# Mutating a Minibinder Against a YaeQ Family Protein

The target is a YaeQ family protein from an unclassified Marinobacterium.

Target sequence: MAQNSTIFKVFLQIADMDRHYYADHNLTLARHPSETDERMMMRLLGFVINADERLEFTRGLCVEDEPDLWKKSYSDEIELWVDVGLPGEKQIKRAASRAQQAQIIAYGSDQAFDPWWKGVKAVVTKQSNVQLLRVNPEQSEALADLAQRGTQLSVNIQDGQLWFSSESGEVTIELEKIFPAQ

Starting binder sequence: MRRRSPEELLRRFRENFERFMRRALRDAEEQPNPRVKAAIYAAMRRSGRQLQRYERRLEEIFQ

In silico complex, binder last:
Amino acid sequence: MAQNSTIFKVFLQIADMDRHYYADHNLTLARHPSETDERMMMRLLGFVINADERLEFTRGLCVEDEPDLWKKSYSDEIELWVDVGLPGEKQIKRAASRAQQAQIIAYGSDQAFDPWWKGVKAVVTKQSNVQLLRVNPEQSEALADLAQRGTQLSVNIQDGQLWFSSESGEVTIELEKIFPAQ
Amino acid sequence: MRRRSPEELLRRFRENFERFMRRALRDAEEQPNPRVKAAIYAAMRRSGRQLQRYERRLEEIFQ
Repeated sequence: MAQNSTIFKVFLQIADMDRHYYADHNLTLARHPSETDERMMMRLLGFVINADERLEFTRGLCVEDEPDLWKKSYSDEIELWVDVGLPGEKQIKRAASRAQQAQIIAYGSDQAFDPWWKGVKAVVTKQSNVQLLRVNPEQSEALADLAQRGTQLSVNIQDGQLWFSSESGEVTIELEKIFPAQ
Repeated sequence: MRRRSPEELLRRFRENFERFMRRALRDAEEQPNPRVKAAIYAAMRRSGRQLQRYERRLEEIFQ
């Protein structure tokens, strides 16, 4: 489903000290017509922190039945389900029911996040398998500025901090762990 | 809540860089797979270049 999408090719070099994971990936990201650079780069962030040979970007246009990324077992079971943004209760329940682990990577202003979290907190906290992470809006907007149609991007990860570097700039991302509480 | 000077930002970045290099070197020394070991050393070299670029940007902003 890349028709009318803009194609971004990223050579991604990952050094993740928190997982002891070091690998390079050649990624093709389709930015959909209704998608901002910020949302696309948040999907890339989801790939970075969960990087694995079986992790895949989905078809983003399937609103209710697909995450933004998933990792499936060889028997087609969903091991990891990743949504970026502020999914509704229905999507959160679906993720928790269909996947072994579900992760939400929230971004956006406090004015959007605070009422969303108040609205879904009961559903999230009842699930044994849901994680909520947040990136503050200044950092997610800065990451969006690194979007480029063909680029090399490197990222170092240490203690929940990510340092992205490309020819067009450098960005620090701090992953805030909202749930489960630390 | 706290405002940080350019010197404070650079100091924190250097401390994180030094910790990253130490952990990466340990990972490399313990890695039996030569492809992964090479990737760790490549990450260490990239991190050194990243620090240099960060230092230049701070000097440009605060000169």

All structures and binding outcomes here are computed predictions, not laboratory measurements.

## 1. N to G at position 16

Mutating N to G at position 16, in the binder's first helix, makes no appreciable difference in silico. N16 hydrogen-bonds to target Q158 through its backbone, which glycine can do equally well. The starting sequence remains the parent, the best design so far and the basis for the next mutation.

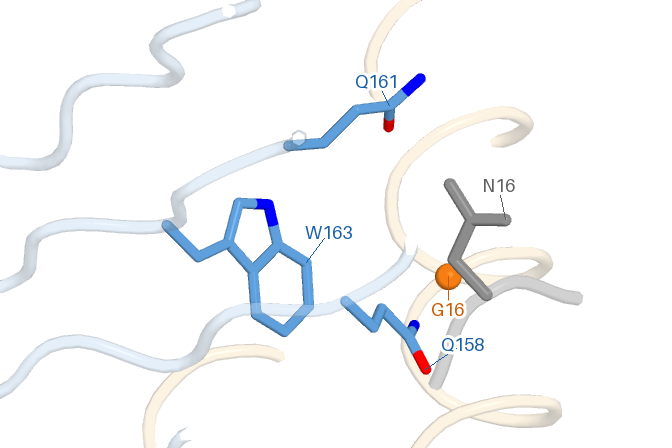
N to G at binder position 16, with the old side chain in gray, the new residue in orange, and target Q158, Q161 and W163 in blue. Here and below, any dashes link polar atoms that lie close in one sampled model; some don't hold up in repeat predictions, and the text doesn't count them.

## 2. I to E at position 40

With I to E at position 40, in the second helix, the design is far less likely to bind, by the model. I40 rests against the ring of target Y22, whereas the glutamate variant has no reliable placement. A charged group probably suits this hydrophobic contact poorly.

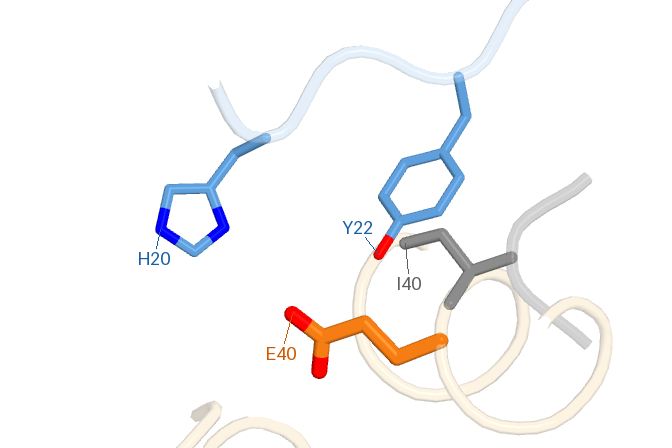
I to E at binder position 40, beside target H20 and Y22.

## 3. A to Q at position 24

A to Q at position 24, in the first helix, underperforms badly in silico. The alanine only grazes target M17 and Y22, yet with glutamine the model finds no convincing complex. Light contact may mean there is room for only a small side chain.

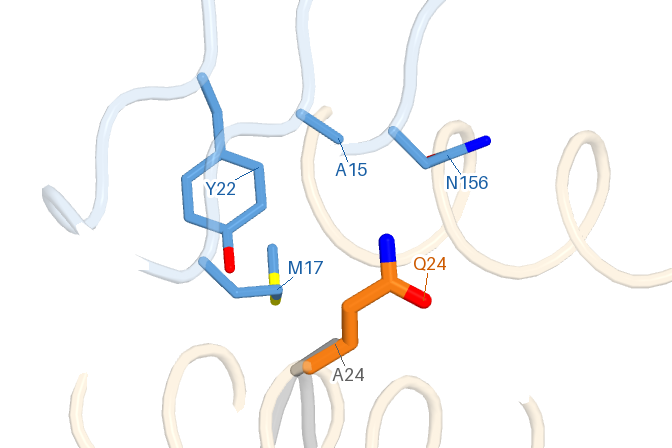
A to Q at binder position 24, near target A15, M17 and Y22.

## 4. A to L at position 43

Replacing A with L at position 43, in the second helix, makes predicted binding much less likely. The alanine just brushes target A15, and leucine leaves the binding arrangement uncertain. Its bulk plausibly holds the helix away from the target strand.

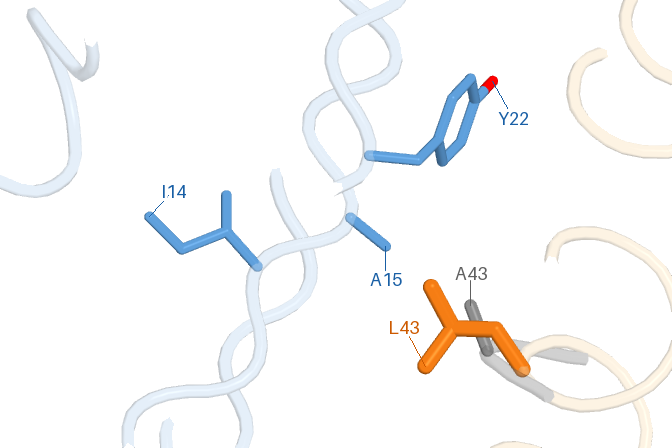
A to L at binder position 43, near target I14, A15 and Y22.

## 5. Q to K at position 50

Q to K at position 50, in the second helix, performs on a par with the parent in silico. Lysine keeps glutamine's contacts with target W163 and S165, adding hydrogen bonds to target S154, N156, S165 and the W163 backbone. These bring no net gain, perhaps because drawing a charge out of water is costly.

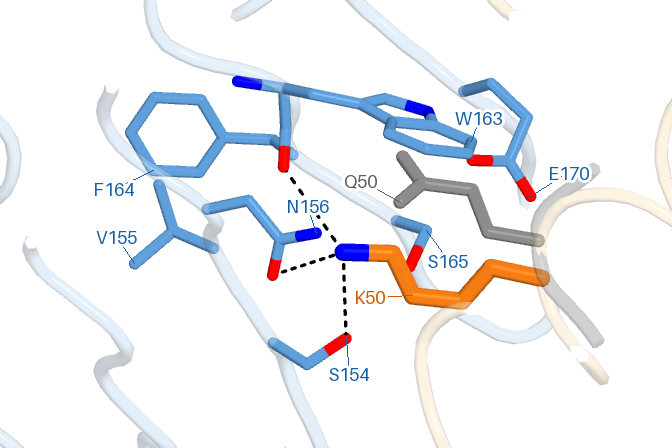
Q to K at binder position 50, with target S154, N156, W163 and S165.

## 6. N to Q at position 16

By the model, N to Q at position 16 leaves the likelihood of binding essentially unchanged. The backbone bond to target Q158 persists, and the longer amide reaches target Q161. That added hydrogen bond seems worth little, so the parent stays.

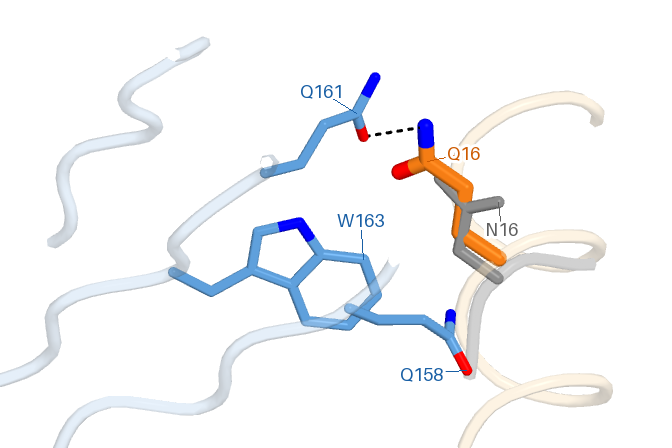
N to Q at binder position 16, with target Q158, Q161 and W163.

## 7. I to W at position 40

The design carrying I to W at position 40 falls far below the parent in silico. Isoleucine's contact with target Y22 gives way to a complex the model cannot place with confidence. Tryptophan is hydrophobic but probably too large here.

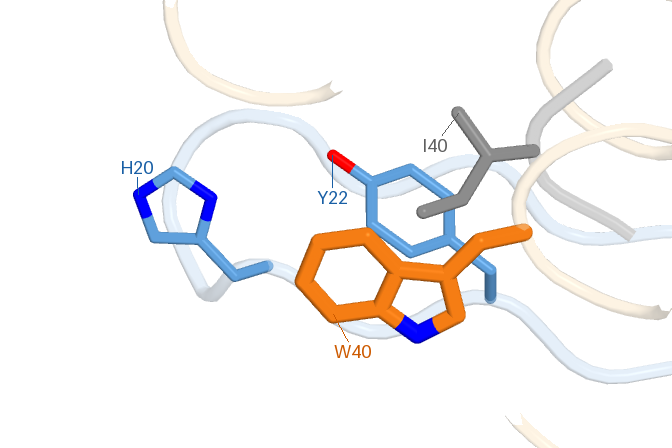
I to W at binder position 40, beside target H20 and Y22.

## 8. R to V at position 53

After R to V at position 53, in the second helix, the design is about as likely to bind, by the model. Arginine forms a salt bridge with target E170, which valine scarcely reaches. The ion pair appears dispensable.

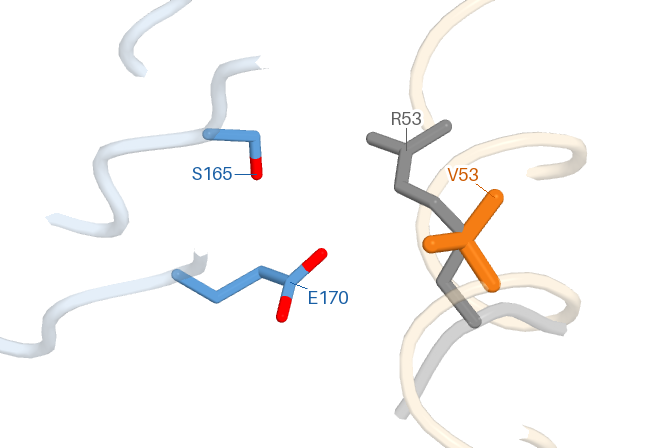
R to V at binder position 53, near target S165 and E170.

## 9. R to A at position 19

R to A at position 19, in the first helix, roughly matches the parent in silico. Alanine gives up the salt bridge to target D159 and most of the contact with target Q158. Binder R23 also pairs with D159 and may cover the loss.

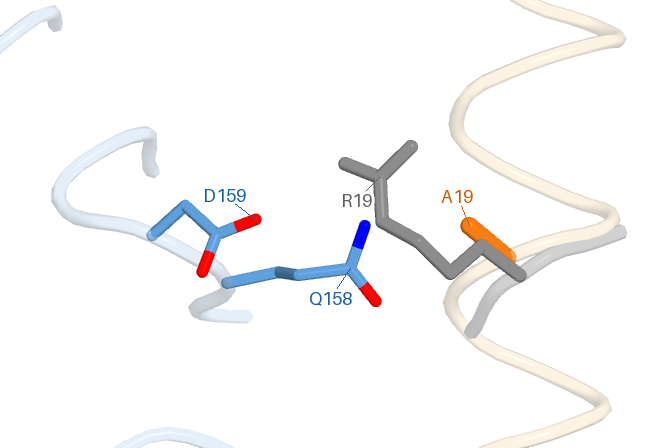
R to A at binder position 19, with target Q158 and D159.

## 10. F to R at position 13

F to R at position 13, in the first helix, outperforms the parent by a wide margin in silico. Like phenylalanine, arginine lies against target W163, but it also hydrogen-bonds to target T172. Its positive charge may suit both the tryptophan ring and the nearby acidic target E170. This design becomes the parent.

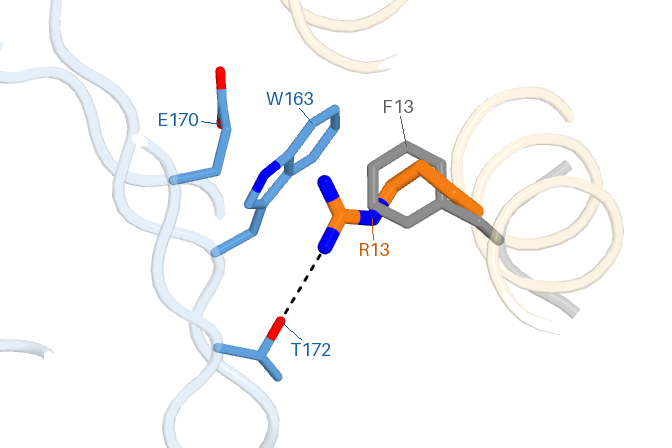
F to R at binder position 13, with target W163, E170 and T172.

## 11. F to L at position 20

Changing F to L at position 20, in the first helix, leaves the design far less likely to bind, by the model. F20 nestles against target A15, M17 and N156 while its backbone bonds to target Q158. Leucine yields no dependable complex, suggesting that this site needs the ring's particular shape.

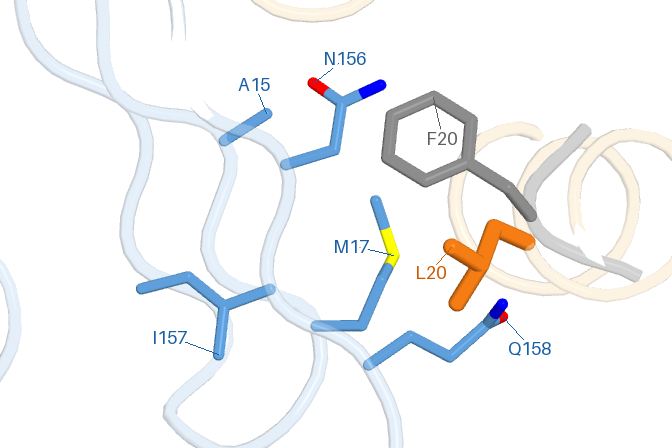
L replacing F at binder position 20, overlaid on the parent's pose, with target A15, M17, N156 and Q158.

## 12. R to L at position 19

R to L at position 19 neither helps nor hurts noticeably in silico. Leucine keeps the contact with target Q158 but cannot pair with target D159. As with alanine, that salt bridge seems optional, and the parent is retained.

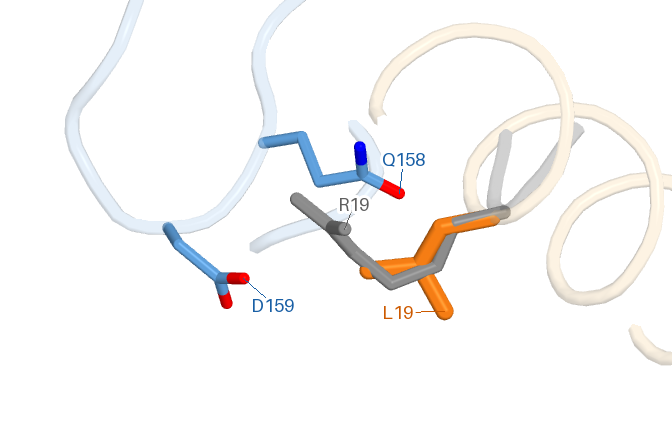
R to L at binder position 19, with target Q158 and D159.

## 13. L to P at position 51

With L to P at position 51, in the second helix, the design underperforms severely in silico. Neither residue touches the target consistently, but neighboring binder Q50 loses its contacts with target S154 and S165. Proline lacks the backbone NH that a helix needs, so it probably distorts this segment.

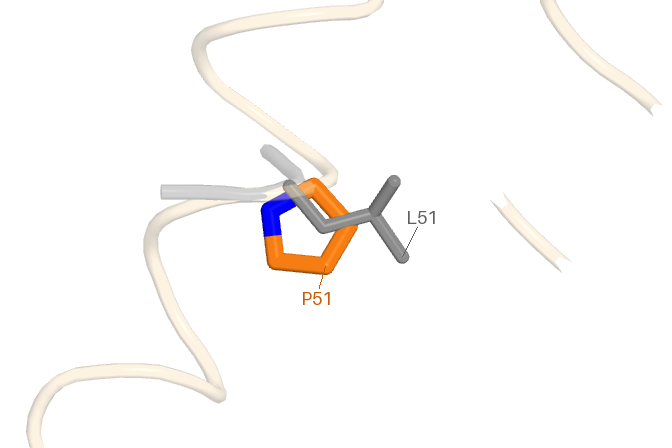
L to P at binder position 51, with the old binder overlaid on the new pose and no target residue close enough to draw.

## 14. I to L at position 40

I to L at position 40 is less likely to bind than the parent, by the model. Leucine still meets target Y22, now joined by binder V36, but binder R19 and Q50 lose contacts with target Q158 and S154, respectively. The different branching may shift the binder. Together with glutamate and tryptophan, this suggests that shape matters here alongside hydrophobicity.

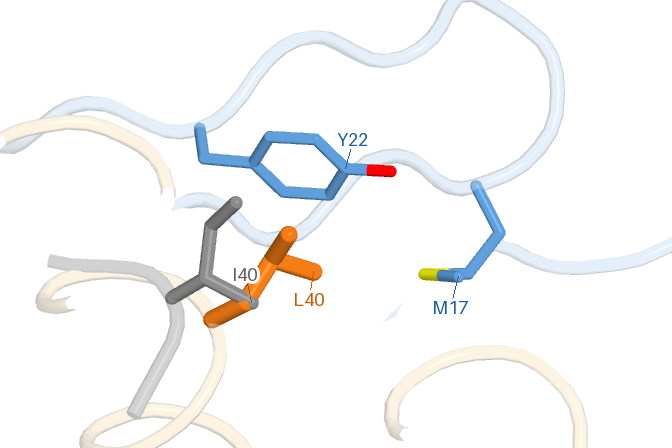
I to L at binder position 40, with target M17 and Y22.

## 15. N to Y at position 16

The mutation N to Y at position 16 outperforms the parent in silico. Tyrosine preserves the backbone bond to target Q158, lays its ring against target Q158, Q161 and W163, and hydrogen-bonds to the backbone of target N156 and Q161. It apparently fills and anchors a site that asparagine, glycine and glutamine leave underused. Y16 joins R13 in the new parent.

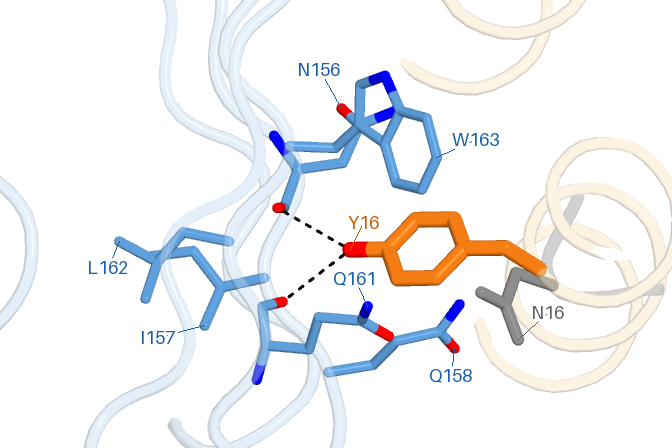
N to Y at binder position 16, with target N156, Q158, Q161 and W163.

## 16. Q to N at position 50

Shortening Q to N at position 50 makes binding more likely, by the model. Asparagine keeps the hydrogen bond to target S154 and the contact with target S165, but releases target N156, which now bonds to binder S47. Binder R46 also settles against S154. The shorter amide may let the helix seat better, and it is carried forward.

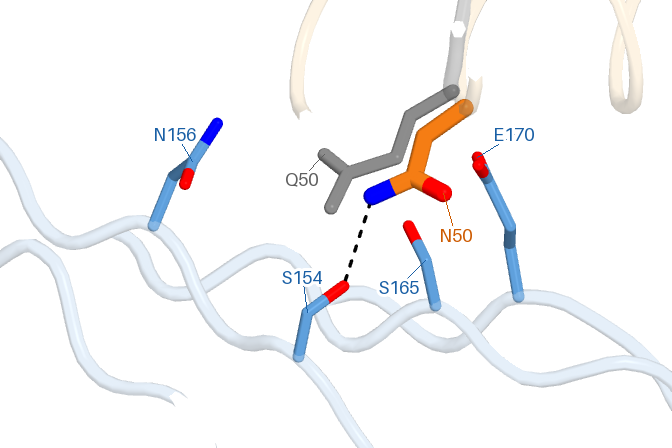
Q to N at binder position 50, with target S154, N156 and S165.

## 17. D to Y at position 27

D to Y at position 27, in the first helix, greatly underperforms in silico. Aspartate hydrogen-bonds to target H20 and Y22, while the tyrosine variant has no trustworthy placement. A bulky ring probably cannot replace the compact carboxylate.

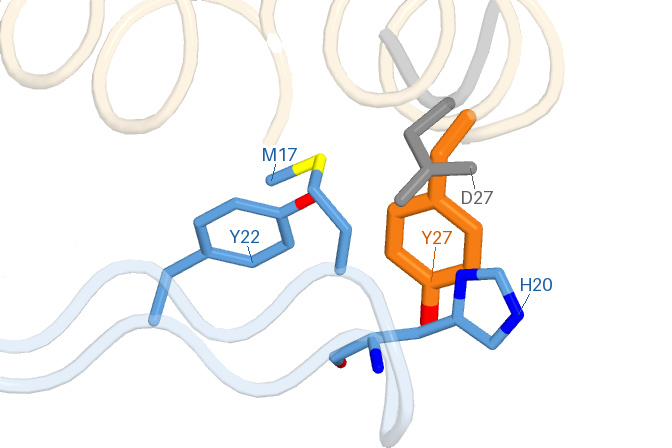
Y replacing D at binder position 27, overlaid on the parent's pose, with target M17, H20 and Y22.

## 18. F to Y at position 20

By the model, F to Y at position 20 is much less likely to bind. Tyrosine retains the contacts with target A15, M17, N156 and Q158, so these do not explain the drop. Its hydroxyl may be unwelcome in a site that, judging also by leucine, closely fits phenylalanine.

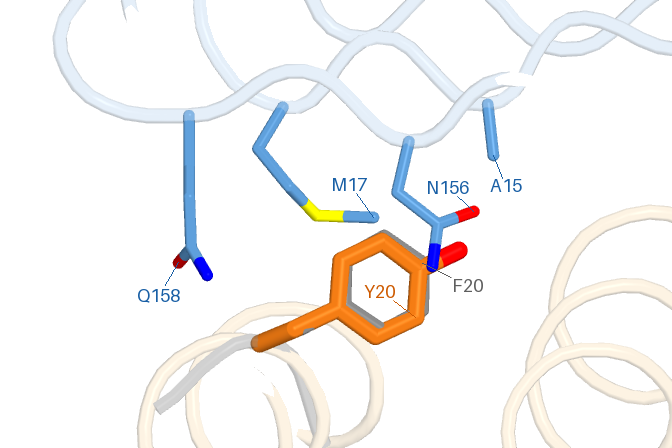
F to Y at binder position 20, with target A15, M17, N156 and Q158.

## What the target wants from a binder

The best design is design 16, combining F to R at position 13, N to Y at position 16 and Q to N at position 50. It far outperforms the starting binder in silico, and its interface is predicted with confidence.

Final binder sequence: MRRRSPEELLRRRREYFERFMRRALRDAEEQPNPRVKAAIYAAMRRSGRNLQRYERRLEEIFQ

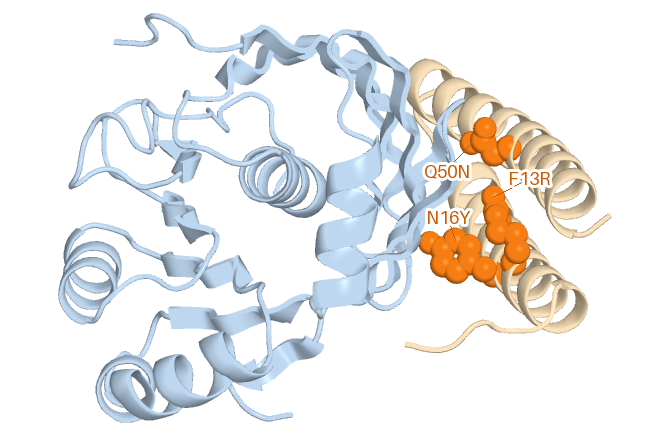
The final complex, with the target in pale blue, the binder in pale orange and the mutated side chains as orange spheres.

The predictions favor two helices lying across the target's strands. On the binder's first helix, they favor arginine at 13, which in the final complex meets target W163 and pairs with target E170, and tyrosine at 16, bonded to the target's backbone. They also favor phenylalanine at 20, against target A15 and M17, and aspartate at 27, for target H20 and Y22. On the second helix, they prefer isoleucine at 40, against target Y22, and a short amide at 50, beside target S154.

The salt bridges from binder positions 19 and 53 appear optional, and extra hydrogen bonds alone do not ensure a predicted gain. The model disfavors enlarging the alanines at 24 and 43, adding bulk at 27, placing proline at 51, and even conservative substitutions at 20 and 40.